Side-chain edits in a minibinder against acyl-CoA thioester hydrolase YbgC

The starting design was an 80-residue minibinder that laid one strand and two helices against the acyl-CoA thioester hydrolase YbgC from Nitrospirota. However plausible they seem, all structures and binding effects here were computed, not measured.

Target sequence: MEVKIYYEDTDCGGVVYYANYLRYFERARTQYLEERGLSVAALMNEGTVFVVVHAEVEYRSPARYGDTLAIDTVVTDMSAASFTFAHVVKEKNSGRVIVEGSARLAATDGNGKVKRLDKAVVAALESGAPRSR

Starting design: SYELGIRYRLDGVPEPLEQSGRDARAVFRRIRRQLEEQAPLYTERERRQLEAAIDYMEALFGPPPSPEDWEELRRLDEQR

This is the structural model for those sequences.
């Protein structure tokens, strides 16, 4: 996933807000699932909600106005009821590492109770990247 | 372990902001206190940015799984 940095992403000094990387990670996770045939919106309407239960972020260096960020997303761990995404944010042209992050998500029902991952979710998380790039 | 965990690290700052526990309110309270205690390690801007990131993360957390749900999650993971 790529993110072009505009002034709206940055403070008055042109540096991307730390909180915005968390927003980019959420979009990257959603895109990861959608590229593999899952609609997060459809899962939510059917009563499956993913909640963050662990998060790590390492701010390596700033991104600035005019940068293009490349966000790589992979699944690094999976269990019966949870899975972990790892994210690496690089400046596209230089390859400079900007931010590293991870999030563990647990599947819950419409009442917030933990549940097992649906088979379709497991299949999507275990599938390779889409062939079409 | 199968606890709520949060970790933030800035490059050049050797000690991370890191807290875990079964109670989300306590975890977020402790990480904010840790940021206050470690304030000399950060510029004022870095501190405000970390506060905003912590606030955003807490706002994204729905009601956390109960202690019973955490135990069930742990049991489910062990059945793999």
């Amino acid at each position: 996933m790529e993110v072009k940095i505009y002034y709206e992403d940055t403070d008055c000094g042109g540096v991307v807000y730390y909180a915005n990387y968390l927003r980019y990670f959420e979009r990257a996770r959603t895109q990861y699932l959608e590229e593999r045939g899952l609609s997060v919106a459809a899962l939510m309407n059917e009563g499956t909600v993913f909640v963050v239960v662990h998060a790590e972020v390492e701010y390596r260096s700033p991104a600035r106005y005019g940068d293009t960020l490349a966000i790589d997303t992979v699944v690094t761990d999976m269990s019966a009821a949870s899975f972990t995404f790892a994210h690496v944010v690089k400046e596209k042209n230089s390859g400079r590492v900007i931010v590293e992050g991870s999030a563990r998500l647990a599947a819950t029902d419409g009442n917030g109770k933990v549940k097992r991952l649906d088979k379709a979710v497991v299949a999507a998380l275990e599938s390779g990247a889409p062939r079409s790039r | 372990s199968y606890e709520l965990g949060i970790r933030y690290r800035l490059d050049g700052v050797p000690e991370p902001l890191e807290q875990s526990g079964r109670d989300a309110r306590a975890v977020f309270r402790r990480i904010r206190r840790q940021l206050e205690e470690q304030a000399p390690l950060y510029t004022e801007r870095e501190r405000r940015q970390l506060e905003a990131a912590i606030d955003y993360m807490e706002a994204l957390f729905g009601p956390p799984p109960s202690p019973e749900d955490w135990e069930e999650l742990r049991r489910l993971d062990e059945q793999r």

The binder's first strand paired with the target strand spanning V53 to Y59, through backbone hydrogen bonds from binder G5, R7, R9 and the adjoining loop residue D11. Its second helix covered target Y18, A19 and L22, and its third reached target V53, A81 and V114. Each design was compared with the template, meaning the best design up to that point.

1. D69→A, in the third helix, left predicted binding about the same. The aspartate had only grazed target G112, K113 and V114, and the alanine still brushed V114, so there was probably little to lose. The template stayed as it was.

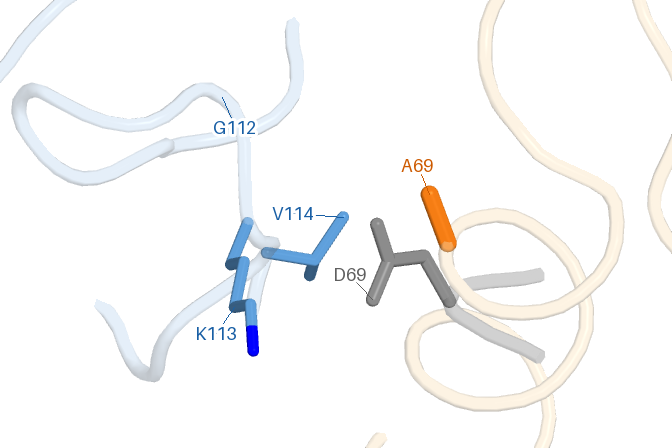
D69→A beside target G112, K113 and V114, with the old side chain gray, the new one orange and target residues blue. These views use one predicted model apiece and draw its polar contacts as dashes; only those that persist from model to model count as bonds in the text.

2. R7→L with A53→L was predicted to diminish binding greatly. Binder R7 had paired with the backbone of target A55 and V57 and formed a salt bridge to E56, while binder A53 had rested on target Y18 and A19. The edited binder could not be placed reliably, so its contacts could not show which edit was responsible.

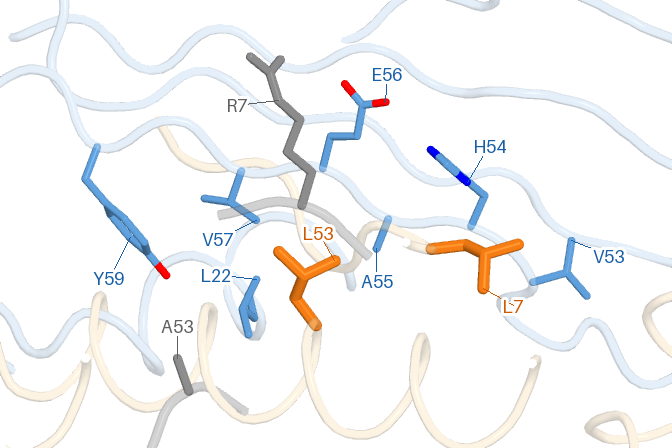
R7→L and A53→L, overlaid on the template's pose, near target L22, A55, E56, V57 and Y59.

3. A53→V made no appreciable difference to predicted binding. The valine sat against target Y18 and A19 as the alanine had, gaining no partner for its extra bulk. Elsewhere, the salt bridge from binder R7 to target E56 disappeared with no evident net cost. The edit was not kept.

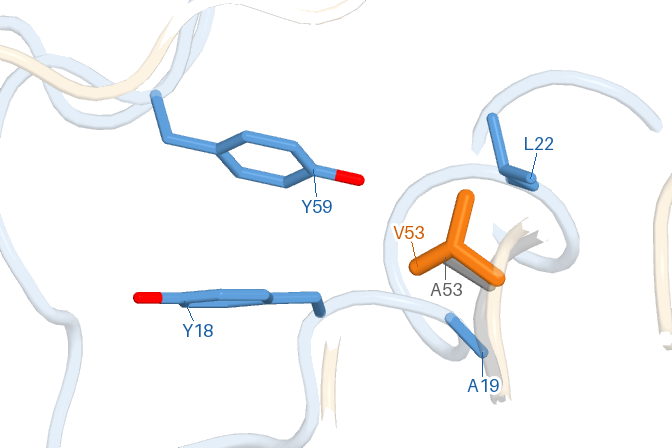
A53→V with target Y18, A19, L22 and Y59.

4. Y2→I and R45→P together sharply diminished predicted binding. Binder Y2 had no lasting contact, whereas R45 had formed a salt bridge with target D11 and leaned on V15. No dependable complex emerged. Proline removes that charge and tends to disrupt helices, making it the likelier cause, although neither edit was tried alone.

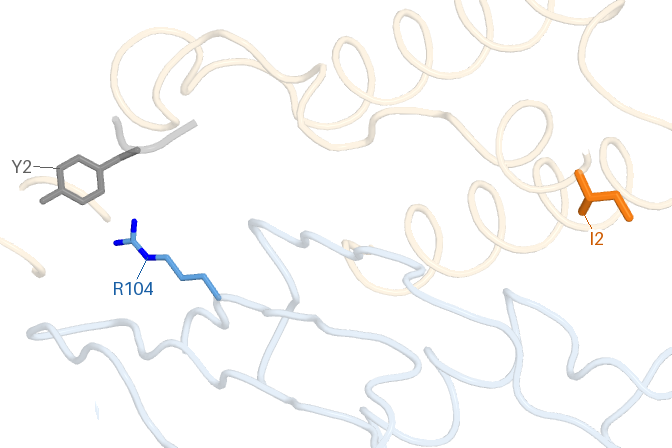
Y2→I, overlaid on the template's pose, near target R104.

5. With A53→L and W70→L, predicted binding was essentially unchanged. Binder L53 added target L22 and Y59 to the alanine's contacts, while L70 lost the tryptophan's contact with target V53. A gain and a loss may have cancelled, or both may have been minor. Neither edit was retained, but the tolerance of leucine here cast suspicion on R7→L in design 2.

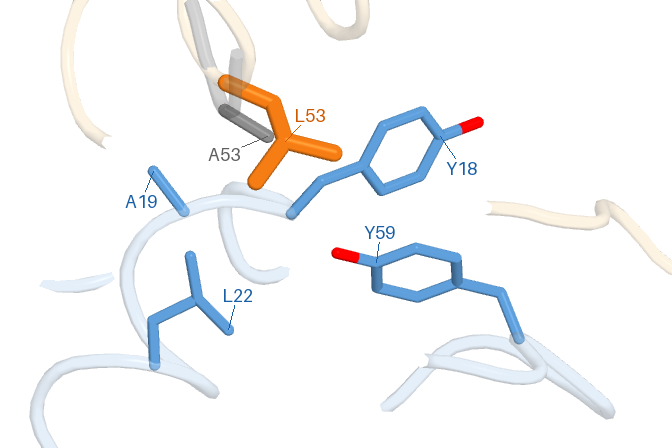
A53→L among target Y18, A19, L22 and Y59.

6. R7→A plus D11→N was predicted to diminish binding severely. Both original residues had hydrogen-bonded to the target strand, with binder R7 also lying against target E56 and binder D11 against target R60. The new arrangement was too uncertain to assign contacts.

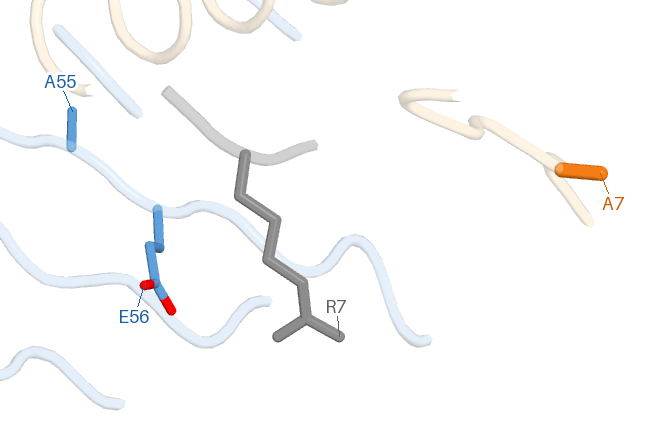
R7→A, overlaid on the template's pose, beside target A55 and E56.

7. G5→W with E46→F diminished predicted binding. The tryptophan reached target E56, and the phenylalanine settled on target Y18, which the glutamate had hardly met. However, the glycine's hydrogen bonds to target V53 and H54 vanished, leaving only the pairing with A55. A bulky ring may have disturbed the strand more than the added packing could repay.

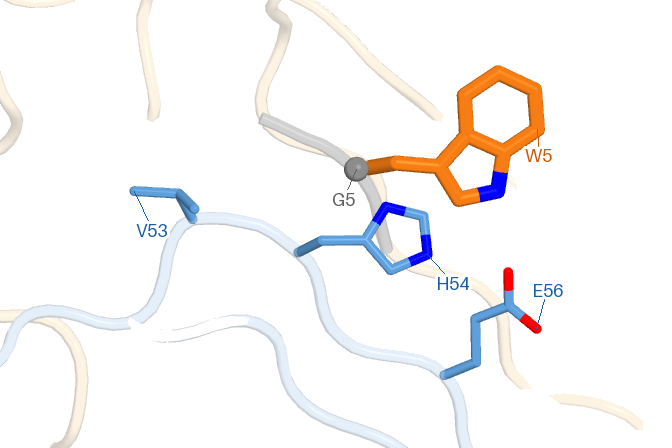
G5→W next to target V53, H54 and E56.

8. R7→Q alone was predicted to diminish binding drastically. Arginine had lain along target E56 within the strand pairing, but with glutamine no reliable binding mode remained. This isolated binder R7 as important. Its salt bridge seemed an incomplete explanation, since designs 3 and 5 lost it and held level. Arginine's length or overall charge may have mattered.

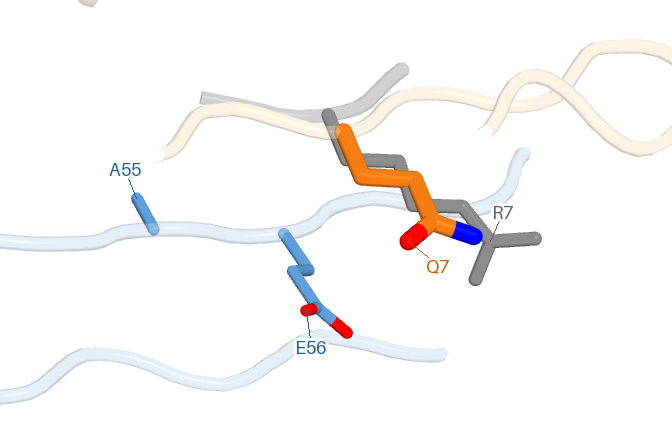
R7→Q beside target A55 and E56.

9. A53→I neither boosted nor diminished predicted binding noticeably. Isoleucine kept target Y18 and A19 and added Y59, while binder M57 lost target A55 and binder Y56 lost its hydrogen bond to target E26. The site seemed to accept larger aliphatic groups without rewarding them, and the starting design remained the template.

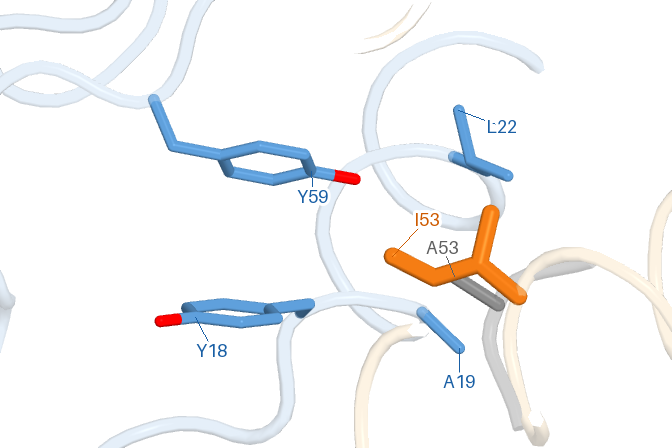
A53→I with target Y18, A19, L22 and Y59.

10. P65→L, in the loop before the third helix, was predicted to boost binding. Proline had only skimmed target V51, whereas leucine nestled against target V53 and V114. Its longer nonpolar side chain plausibly shielded these valines from water. This design became the template.

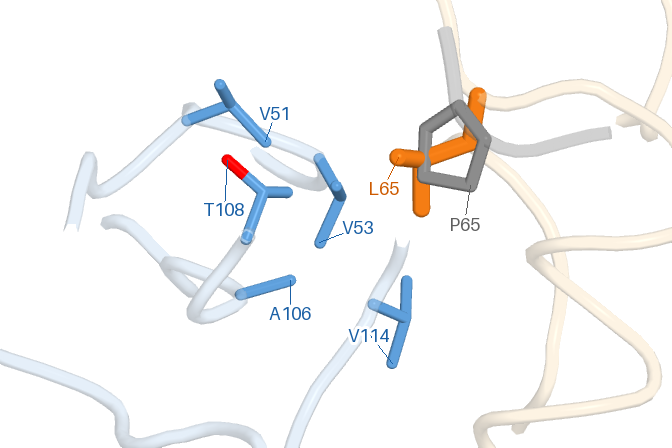
P65→L among target V51, V53, A106, T108 and V114.

11. L10→N and D11→F greatly diminished predicted binding. Binder L10 had packed against target Y18 and Y59, and binder D11 had paired with the backbone of target Y59. Neither replacement held a steady contact, and binder G5 also lost its bonds to target V53 and H54. Polar asparagine probably suited the aromatic patch poorly, though the phenylalanine may have contributed too.

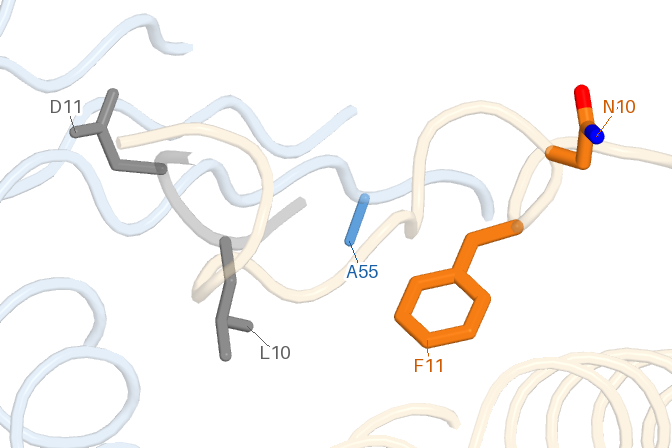
L10→N and D11→F near target A55, with the template binder overlaid on the new pose.

12. Combining Y2→F with R7→I was predicted to diminish binding steeply. Binder Y2 had scarcely reached target R104, while R7 had maintained its strand pairing and contact with target E56. No trustworthy placement resulted, as with the other replacements of R7, even though isoleucine generally suits strands.

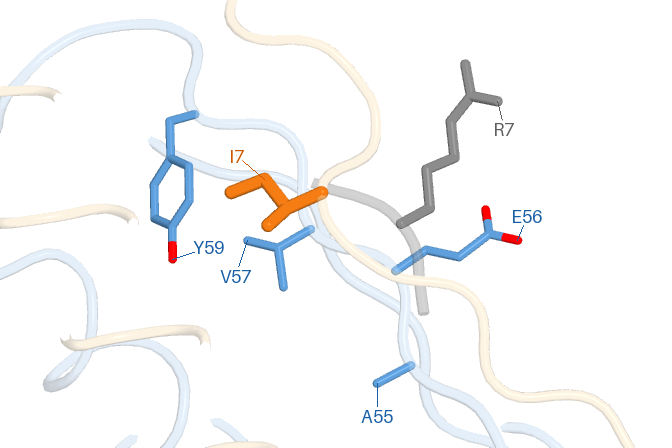
R7→I, overlaid on the template's pose, with target A55, E56, V57 and Y59.

13. F61→A with L73→Y boosted predicted binding. Binder A61 gave up the ring's packing along target V52 to A55 but formed a backbone hydrogen bond with V52. Binder Y73 kept the leucine's contacts with target A81 and V114, lost A106, added V53, and hydrogen-bonded to S82 and R104. A ring tipped with a hydroxyl seemed well matched to this partly polar patch, although the credit could not be divided. Both edits entered the template.

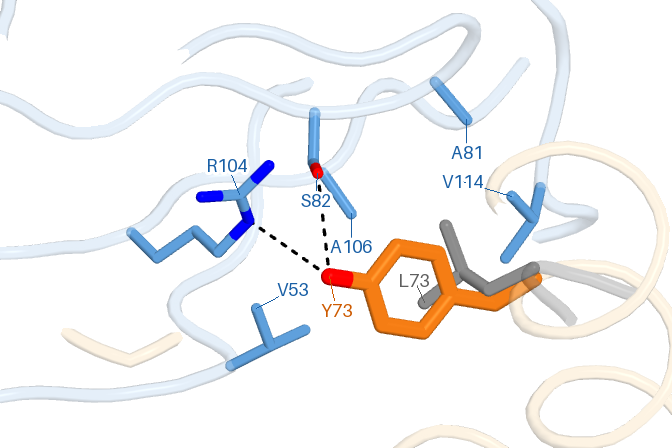
L73→Y among target V53, A81, S82, R104 and V114.

14. Q49→I together with D69→Y was predicted to diminish binding heavily. Binder Y69 turned glancing contacts with target G112, K113 and V114 into close packing and hydrogen-bonded to T108. Binder I49 still touched target Y18 but lost the glutamine's hydrogen bond to its backbone and the contact with Y17. Binder L50 and A53 also left Y18, suggesting that a loosened second helix outweighed the gains.

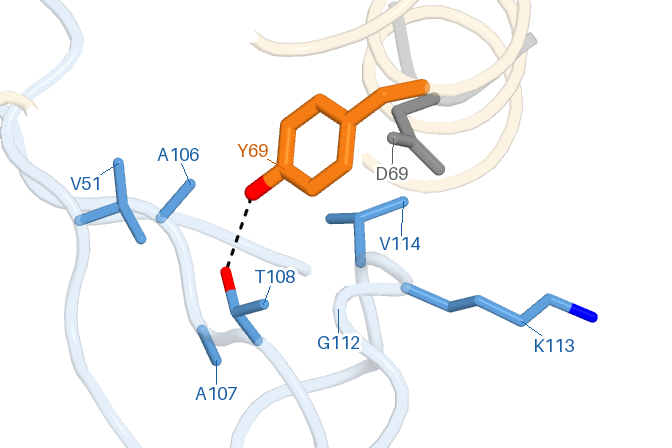
D69→Y beside target T108, G112, K113 and V114.

15. Y73→L and Q79→E strongly diminished predicted binding. Binder E79 converted a hydrogen bond with target R116 into a salt bridge, but L73 lacked the tyrosine's links to target V53, S82 and R104. Binder A61 also lost its bond to target V52. This supported a role for Y73 without isolating it, and the template kept Y73 and Q79.

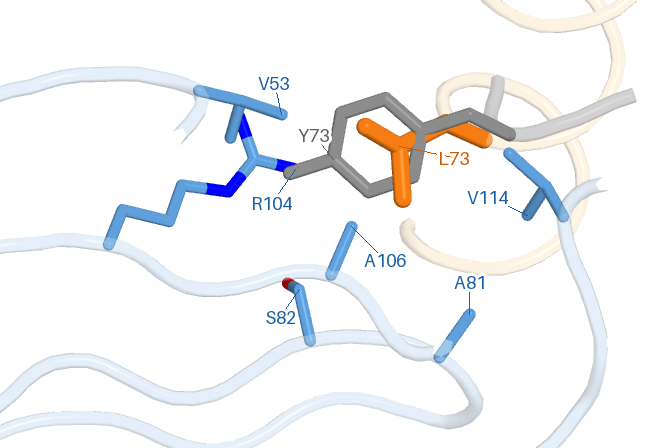
Y73→L among target V53, A81, S82, R104 and V114.

16. L60→R with R80→Q was predicted to boost binding. Binder L60 had made only marginal contacts, whereas the arginine formed a salt bridge with target E26, a plausible gain from complementary charge. At the binder's tip, Q80 rested on target A80, replacing contacts with M78 and S79. Either edit could have helped, and both were kept.

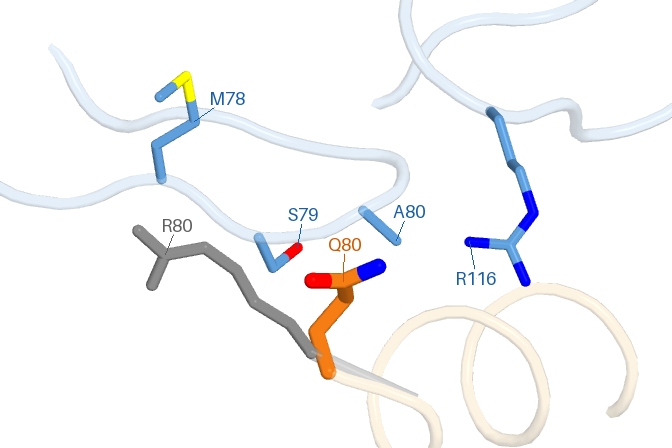
R80→Q near target M78, S79, A80 and R116.

Design 16 was the best overall. It carried L60→R, F61→A, P65→L, L73→Y and R80→Q, which together were predicted to boost binding greatly over the start.

Final design: SYELGIRYRLDGVPEPLEQSGRDARAVFRRIRRQLEEQAPLYTERERRQLEAAIDYMEARAGPPLSPEDWEEYRRLDEQQ

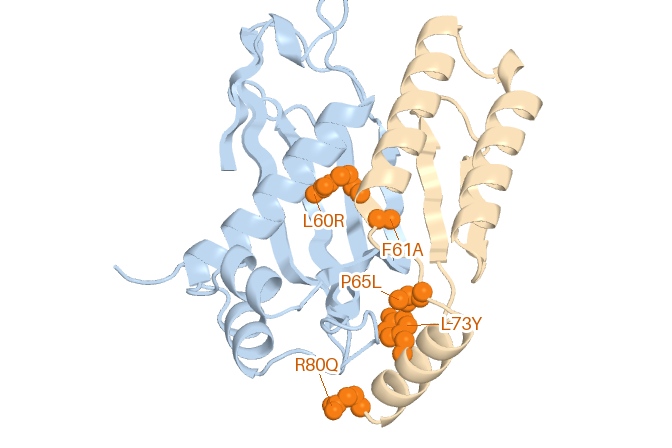
The whole final complex, with the target pale blue, the binder pale orange and side chains that differ from the start as orange spheres.

Against this target, the predictions favored an intact strand pairing, with glycine at binder position 5, arginine at 7, and L10 and D11 holding target Y59. In the second helix, they favored keeping R45 opposite target D11 and the hydrogen-bonding Q49 at target Y18, while binder position 53 accepted several aliphatic side chains. The clearest single gain was leucine at binder position 65, against the target's valines. Tyrosine at 73 with alanine at 61, and arginine at 60 with glutamine at 80, were favored as pairs. The predictions argued most firmly against replacing binder R7. Paired edits also cautioned against bulk at binder position 5, a polar residue at 10, proline at 45, and trading established hydrogen bonds for extra packing.